A nanobody against the ribosome hibernation promoting factor of Ferrovibrio

The starting design was a nanobody that lay across two helices and the neighbouring loops of its target, the ribosome hibernation promoting factor from Ferrovibrio. All structures and outcomes described here were predicted by computation, and none was measured in an experiment.

Target sequence: MKILTSGQQLDLGDSLRAYVEEHLTAAVSKYMDNAIEANVVFRLDGSMYHCQCTVHIGAGISMQAAAEGNDIYVSFDQALDKLAKQVRRDKRKRRNHHQRPTETGDAA

Starting design: QVQLQESGGGLVQAGGSLRLSCAASGSISSIDPMGWYRQAPGKQREFVAISRGGTIYYAGSVKGRFTISRDNAKNTVYLQMNSLEPEDTAVYYCNVFKRLKDYWGQGTQVTVSA

Folding the sequences together gives this model.
């Protein structure tokens, strides 16, 4: 998975980029093996940092989450937690979809 | 401005242990991330462990083997490295991230022989 980390009018340090790469990869790879690309965008909005994480998994499908924090790490950590929850919920729905009696077009 | 002084690197056999130390000068808050990154030859510098606001984060490859501790009164961070493997061979860098700026140490070599 390719990870692009950027700041809107913010210079980001290499330490933050490496932290983001490690934790985003770990969170996504646990539940998804088909992720192609992720984008993590930071901005400062007044006194609050905003982080938006977007993961592209193919076939025009993406997941995204965002959060704010008074600390740039908090904004990322909270956005990542929300994204991980979406990934878990989506995986659970795919497993349960197999159990529907009409999944194959049967009028059961 | 922050200056970092590292110590504790060296040569050790696989399965052995090392303890790294890094003392920072200057004004550092407990919420400023302070920790360790490493760079093996031909690779990008990678995250190892940080302490931020009393919370500790580890890279997956070192979790359970490495322990970071932080003494905020001394502006010092430690990395206890146990069960070392040849793949842990790298230059280990101390880092402080303050107000969106990185401060790096000069690095200390850790070499793990088979």
């Amino acid at each position: 998975m390719k990870i692009l980390t950027s700041g809107q009018q913010l210079d980001l340090g290499d330490s933050l980029r490496a932290y983001v790469e490690e934790h985003l990869t770990a969170a996504v790879s646990k539940y998804m093996d088909n992720a192609i690309e992720a984008n993590v965008v930071f901005r400062l909005d007044g006194s609050m940092y905003h982080c938006q994480c977007t993961v592209h998994i193919g076939a025009g499908i993406s997941m995204q989450a965002a959060a704010e924090g008074n600390d740039i790490y908090v904004s990322f950590d909270q956005a990542l937690d929300k994204l991980a929850k979406q990934v878990r919920r989506d995986k659970r729905k795919r497993r349960n979809h197999h159990q529907r009696p009409t999944e194959t077009g049967d009028a059961a | 401005q922050v200056q970092l002084q590292e110590s504790g690197g060296g040569l050790v056999q696989a399965g052995g242990s090392l303890r790294l130390s890094c003392a920072a000068s200057g004004s550092i808050s407990s919420i400023d991330p302070m920790g360790w990154y490493r760079q093996a030859p031909g690779k990008q510098r990678e995250f190892v462990a940080i302490s931020r606001g009393g919370t500790i984060y580890y890279a997956g490859s070192v979790k359970g083997r490495f322990t970071i501790s932080r003494d905020n009164a001394k502006n010092t961070v430690y990395l206890q490295m146990n069960s070392l493997e040849p793949e842990d061979t790298a230059v280990y860098y101390c880092n402080v991230f303050k107000r969106l700026k990185d401060y790096w140490g000069q690095g200390t070599q850790v070499t793990v022989s088979a």

Residues are numbered sequentially along each chain, without an antibody numbering scheme. The binder's Pro33 in CDR1, Ile50 and Arg52 in CDR2 and Phe97 in CDR3 gathered around target Tyr73, with Arg52 also forming salt bridges to target Asp71 and Asp77. Framework residues Tyr37, Phe47 and Trp104 lay along the other helix, between target Ser15 and His23. At the start of that helix, binder Asp102 hydrogen-bonded to target Asp14 and Ser15.

The first mutant was Y57H+L100M. Binder Tyr57 had rested on target Tyr19 and hydrogen-bonded to Asp77, while Leu100 had touched target Ile72. The modelled interface improved, and this mutant became the current lead. His57 kept the Tyr19 contact without the hydrogen bond, and Met100 reached target Leu10 and Tyr49 as well as Ile72. The longer, flexible methionine may have suited this hydrophobic patch, though the two changes were not tested separately.

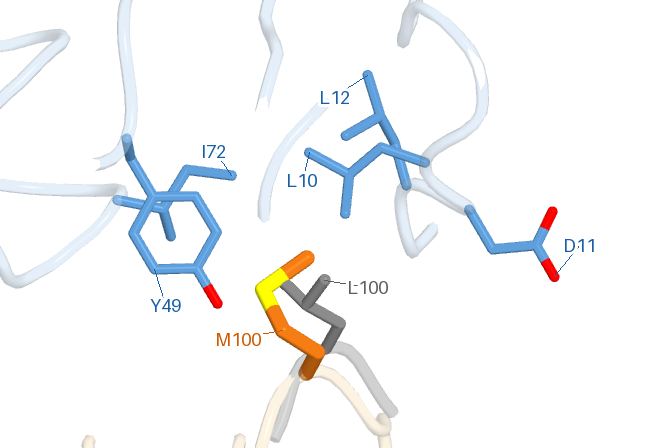
L100M near target Leu10, Tyr49 and Ile72, with the old side chain gray, the new one orange and target residues blue. The close-ups each come from a single predicted structure, whose polar contacts are dashed; only those that persist from model to model count as bonds in the text.

I50R+H57N changed two binder residues that lay against target Tyr19, with Ile50 also touching Tyr73. The modelled interface deteriorated sharply. Arg50 kept only Tyr19, Asn57 merely grazed the target, and binder Tyr37 and Phe47 lost some of their contacts. A charged group beside the two aromatic rings may have shifted the whole binder.

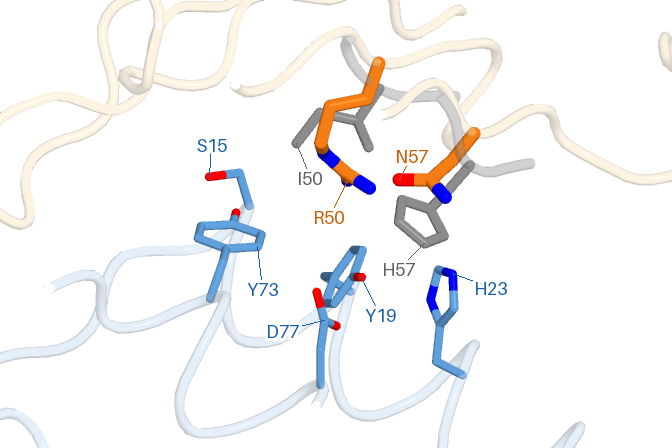
I50R+H57N with target Tyr19, His23, Tyr73 and Asp77.

Next came P33Y+A59S+D102E. In the current lead, Pro33 brushed target Tyr73, Ala59 touched target Glu22, and Asp102 bonded to the start of the helix. The modelled interface deteriorated greatly, and the binder could not be placed reliably. Aspartate is well suited to the exposed backbone NH groups at a helix's amino end, so glutamate may have been too long, although either other change could have contributed.

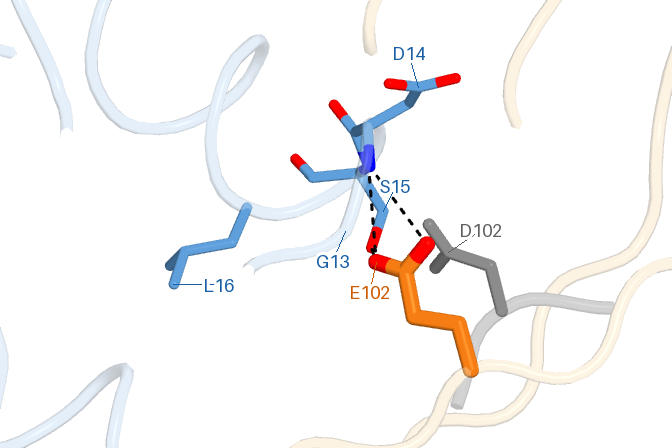
D102E beside target Gly13, Asp14, Ser15 and Leu16.

In H57K+R99G, the outgoing His57 had touched target Tyr19, whereas Arg99 had no lasting contact. The modelled interface improved, and both changes entered the current lead. Lys57 lay along target Tyr19 and His23 and formed a salt bridge with Asp77, while Gly99 stayed unengaged. Lysine plausibly helped by offering a hydrocarbon stem to the rings and a positive tip to the acid.

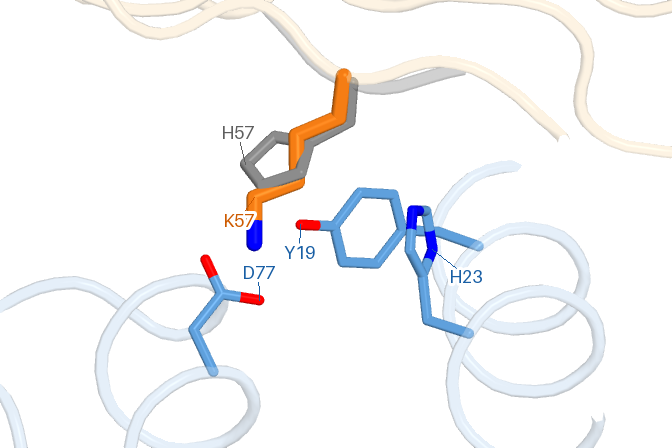
H57K among target Tyr19, His23 and Asp77.

K57S+D102Q replaced that bridging lysine along with the aspartate bonded to target Asp14 and Ser15. A large deterioration of the modelled interface followed, leaving no dependable pose. Serine was probably too short to reach target Asp77, and glutamine lacked the negative charge that complements a helix's amino end.

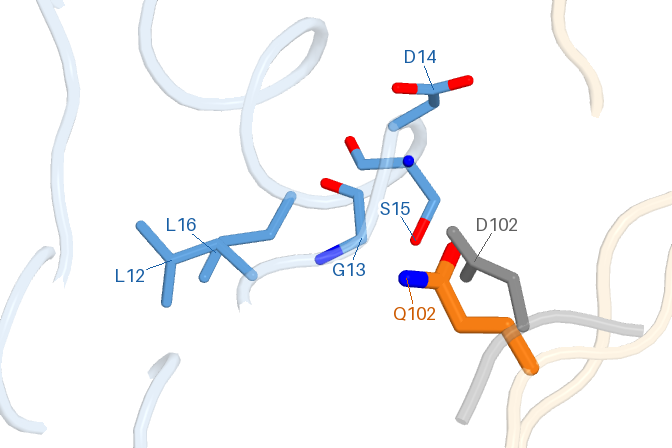
D102Q laid onto the earlier design's pose, near target Gly13, Asp14 and Ser15.

R52M+K57R altered both binder residues paired with target Asp77, of which Arg52 also engaged Asp71 and Tyr73. The modelled interface deteriorated severely, with no clear placement of the binder. Methionine cannot form salt bridges, and an arginine at position 57 apparently could not compensate.

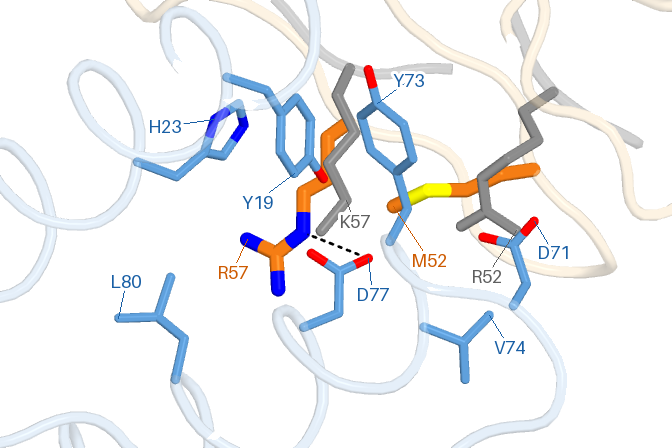
R52M+K57R with target Tyr19, Asp71, Tyr73 and Asp77.

The mutant R52W+D102I exchanged the arginine bridging target Asp71 and Asp77 and the aspartate holding target Asp14 and Ser15. Here too the modelled interface deteriorated greatly, and the pose was uncertain. Hydrophobic side chains presumably left the target's polar groups without partners at both sites.

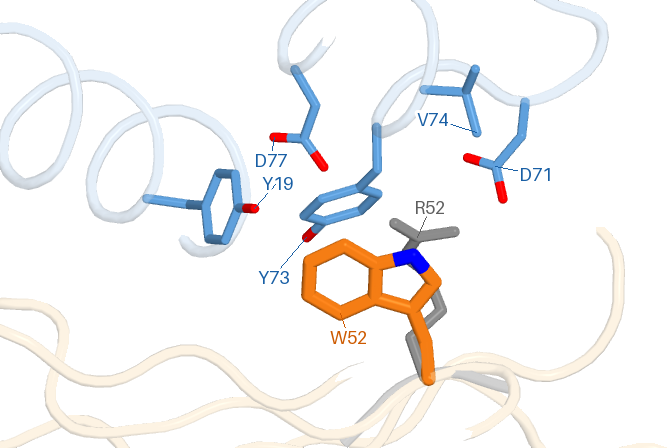
R52W laid onto the earlier design's pose, near target Asp71, Tyr73 and Asp77.

Y58T+A59H changed adjacent CDR2 residues: Tyr58 had grazed target His23, and Ala59 had rested on target Glu22. The modelled interface deteriorated. Thr58 made no lasting contact, although His59 gained a hydrogen bond to Glu22. These contacts did not readily explain the result; the tyrosine may have supported the binder's own structure.

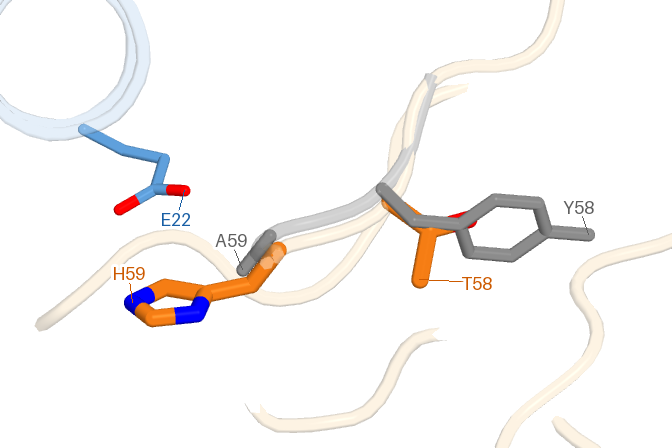
Y58T+A59H beside target Glu22.

Before F97Q+D102G, binder Phe97 lay against target Ile72 and Tyr73, and Asp102 held its hydrogen bonds to target Asp14 and Ser15. The changes made the modelled interface deteriorate steeply, and no reliable pose emerged. Glycine had no side chain to cap the helix, and polar glutamine may have been a poor partner for the hydrophobic patch.

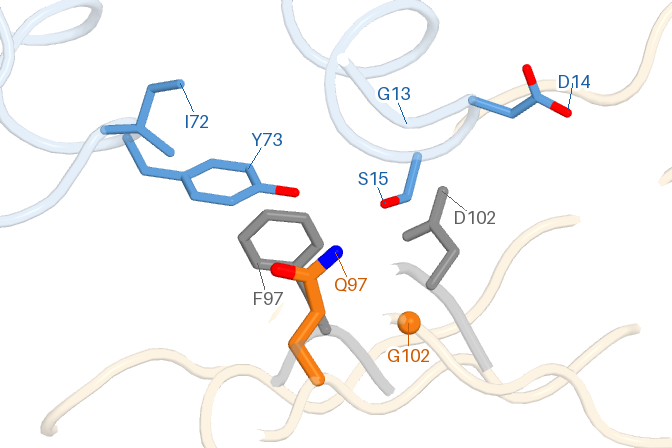
F97Q+D102G with target Asp14, Ser15, Ile72 and Tyr73.

R52L+A59K+M100R involved three sites: Arg52 at target Asp71 and Asp77, Ala59 at target Glu22, and Met100 at target Leu10, Tyr49 and Ile72. The modelled interface deteriorated markedly. Lys59 gained a salt bridge to Glu22, but Leu52 kept only target Tyr73, Arg100 skimmed the surface, and binder Lys57 lost its bridge to Asp77. The lost charge pairs and packing probably outweighed the gain.

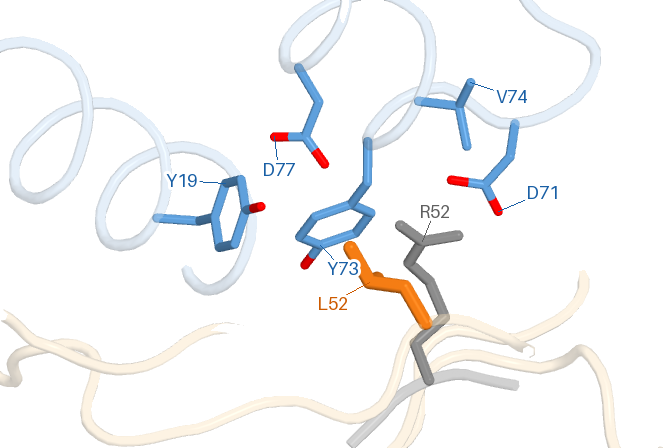
R52L near target Asp71, Tyr73 and Asp77.

S29L+I56L+G99N changed three binder residues with no persistent target contact. The modelled interface was essentially unchanged, and the current lead was retained. The new residues were equally unengaged, which likely explained the tolerance.

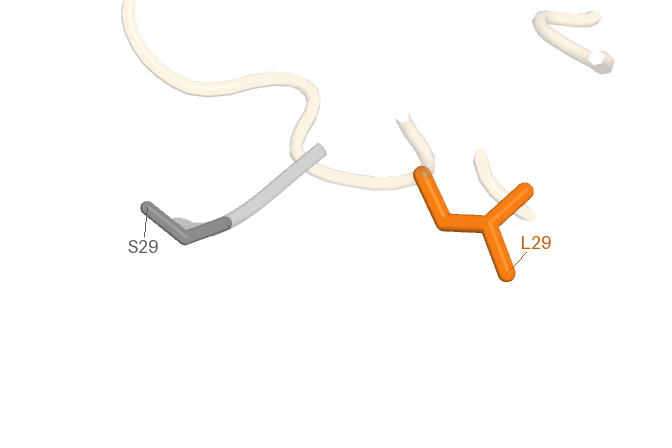
S29L with the old binder laid onto the new pose and no target residue close enough to draw.

In I31T+A59K+F97M, Ile31 had no steady partner, Ala59 had touched target Glu22, and Phe97 had covered target Ile72 and Tyr73. The modelled interface improved, making this mutant the current lead. Thr31 remained unengaged, Met97 touched only Tyr73, and Lys59 formed a salt bridge with Glu22. That bridge was the most visible gain, but it was never tested alone and had not rescued R52L+A59K+M100R. In this design, binder Lys57 retained only its contact with target Tyr19.

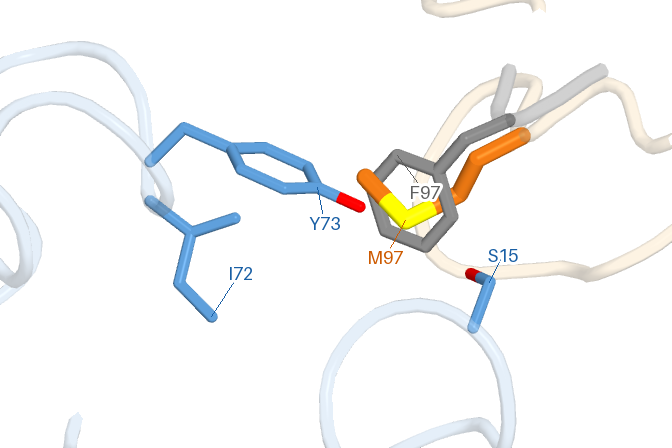
F97M near target Ser15, Ile72 and Tyr73.

I50F+R52L+N95G followed. Ile50 had touched target Tyr19 and Tyr73, Arg52 had bridged the two target aspartates, and Asn95 had brushed target Ser15. The modelled interface deteriorated substantially. Phe50 kept both tyrosine contacts and binder Asp102 gained packing against Ser15, but Leu52 hardly reached Asp71 or Tyr73. The missing salt bridges were the likeliest cause.

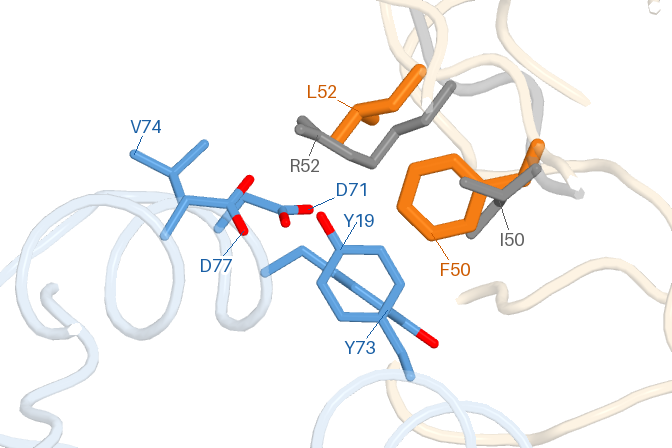
I50F+R52L with target Tyr19, Asp71, Tyr73 and Asp77.

R52S+D102T put small hydroxyl side chains where the binder had engaged target Asp71 and Asp77 and the turn from Gly13 to Ser15. The result was a severe deterioration of the modelled interface, with no trustworthy pose. Polarity alone seemed unable to stand in for the two charges.

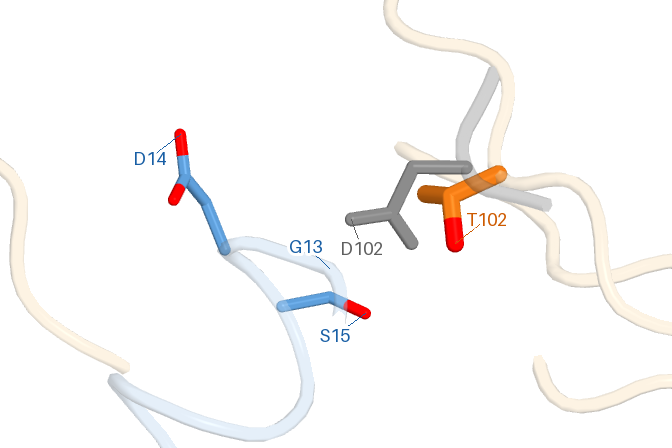
D102T laid onto the earlier design's pose, beside target Gly13, Asp14 and Ser15.

K59R+N95T+D102S replaced the lysine paired with target Glu22, the asparagine near target Ser15 and the helix-capping aspartate. The modelled interface deteriorated greatly, and the binder's position was unresolved. Serine can cap a helix within its own chain, but here it may have lacked the necessary reach and charge; the other changes could also have mattered.

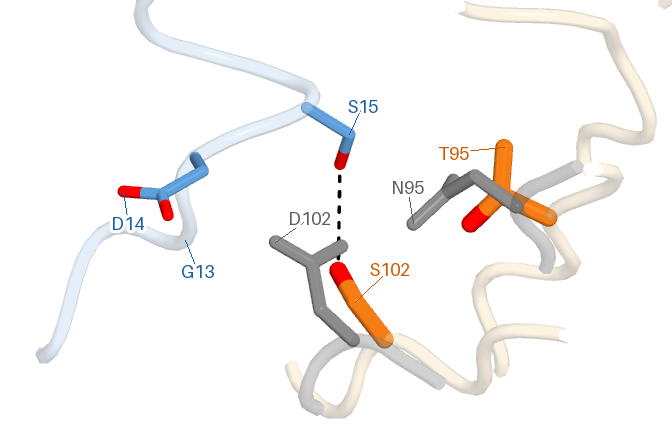
N95T+D102S near target Gly13, Asp14 and Ser15.

For P33L+K59R, the original contacts were Pro33 with target Tyr73 and Lys59 with target Glu22. The modelled interface deteriorated. Leu33 still touched Tyr73 and Arg59 still formed the salt bridge, so the contacts offered no explanation. Losing proline's rigidity in CDR1 was one possibility.

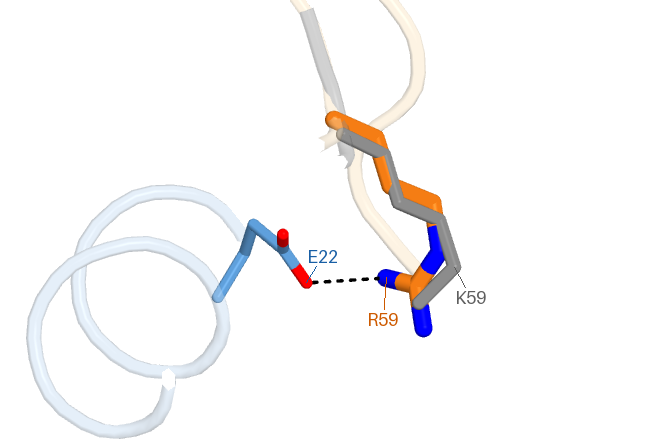
K59R beside target Glu22.

I50R+R52S+K57R rearranged CDR2, where Ile50 and Lys57 had touched target Tyr19, and Arg52 had paired with target Asp71 and Asp77. The modelled interface deteriorated by a wide margin. Arg50 and Arg57 both formed salt bridges with Asp77, while Ser52 hydrogen-bonded to Asp71. Two arginines crowding one acid were apparently no substitute for one arginine spanning both.

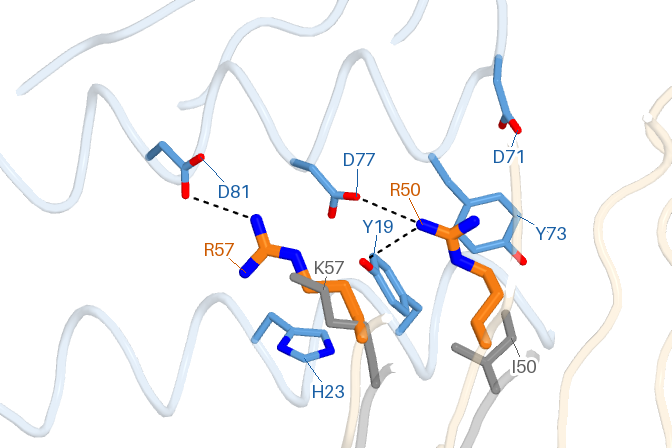
I50R+K57R with target Tyr19, Asp71, Tyr73 and Asp77.

R52H+K57Q+D102T changed the binder's partners for the target's aspartate pair, Tyr19 and helix start, respectively. The modelled interface deteriorated heavily, and no pose could be assigned with confidence. Histidine is shorter than arginine and mostly neutral, so this mutant probably lost charge complementarity in both CDR2 and CDR3.

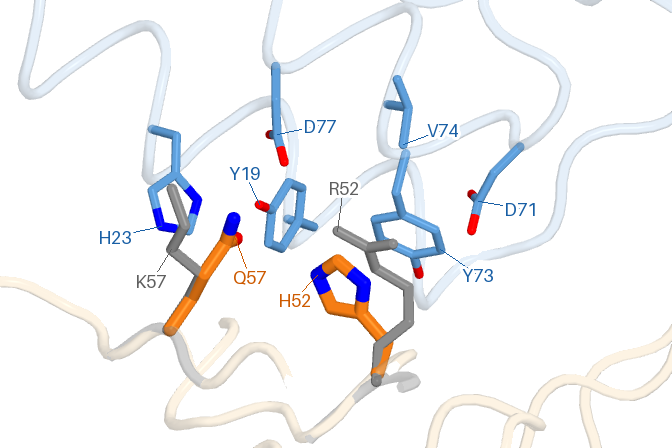
R52H+K57Q laid onto the earlier design's pose, near target Tyr19, Asp71, Tyr73 and Asp77.

The best design overall was the lead reached with I31T+A59K+F97M, which differed from the start by I31T+Y57K+A59K+F97M+R99G+L100M. Its modelled interface was greatly improved over the starting one and was predicted with confidence.

Final design: QVQLQESGGGLVQAGGSLRLSCAASGSISSTDPMGWYRQAPGKQREFVAISRGGTIKYKGSVKGRFTISRDNAKNTVYLQMNSLEPEDTAVYYCNVMKGMKDYWGQGTQVTVSA

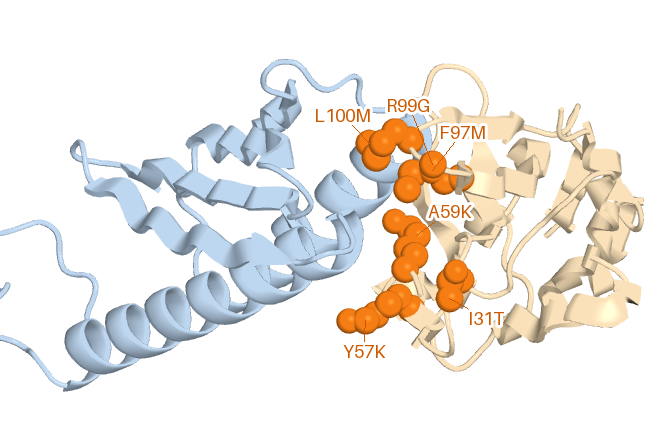
The whole final complex, with the target pale blue, the binder pale orange and side chains that differ from the start as orange spheres.

The predictions favored a binder with two charged anchors: Arg52 spanning target Asp71 and Asp77, and Asp102 capping the helix at target Asp14 and Ser15. Every mutant that replaced either had a much poorer modelled interface, and none lacking Asp102 had a reliable pose. Because changes always came in groups, the importance of any single position remained an inference.

Around those anchors, the predictions favored nonpolar packing: Pro33, Ile50 and Met97 against target Tyr73, and Met100 against target Leu10, Tyr49 and Ile72. They also favored lysine at position 57, lying on target Tyr19, and at position 59, paired with target Glu22. Framework residues Tyr37, Phe47, Gly60 and Trp104 held the helix bearing Glu22 but were never varied. The changes to avoid, by these predictions, were replacing either anchor, even with a similar residue, and putting arginine into the hydrophobic sites at positions 50 and 100; larger residues at position 33 also appeared only in poorer mutants. Although this face of the target was acidic, added positive charge accompanied better predicted binding only when both anchors and most of the packing stayed in place.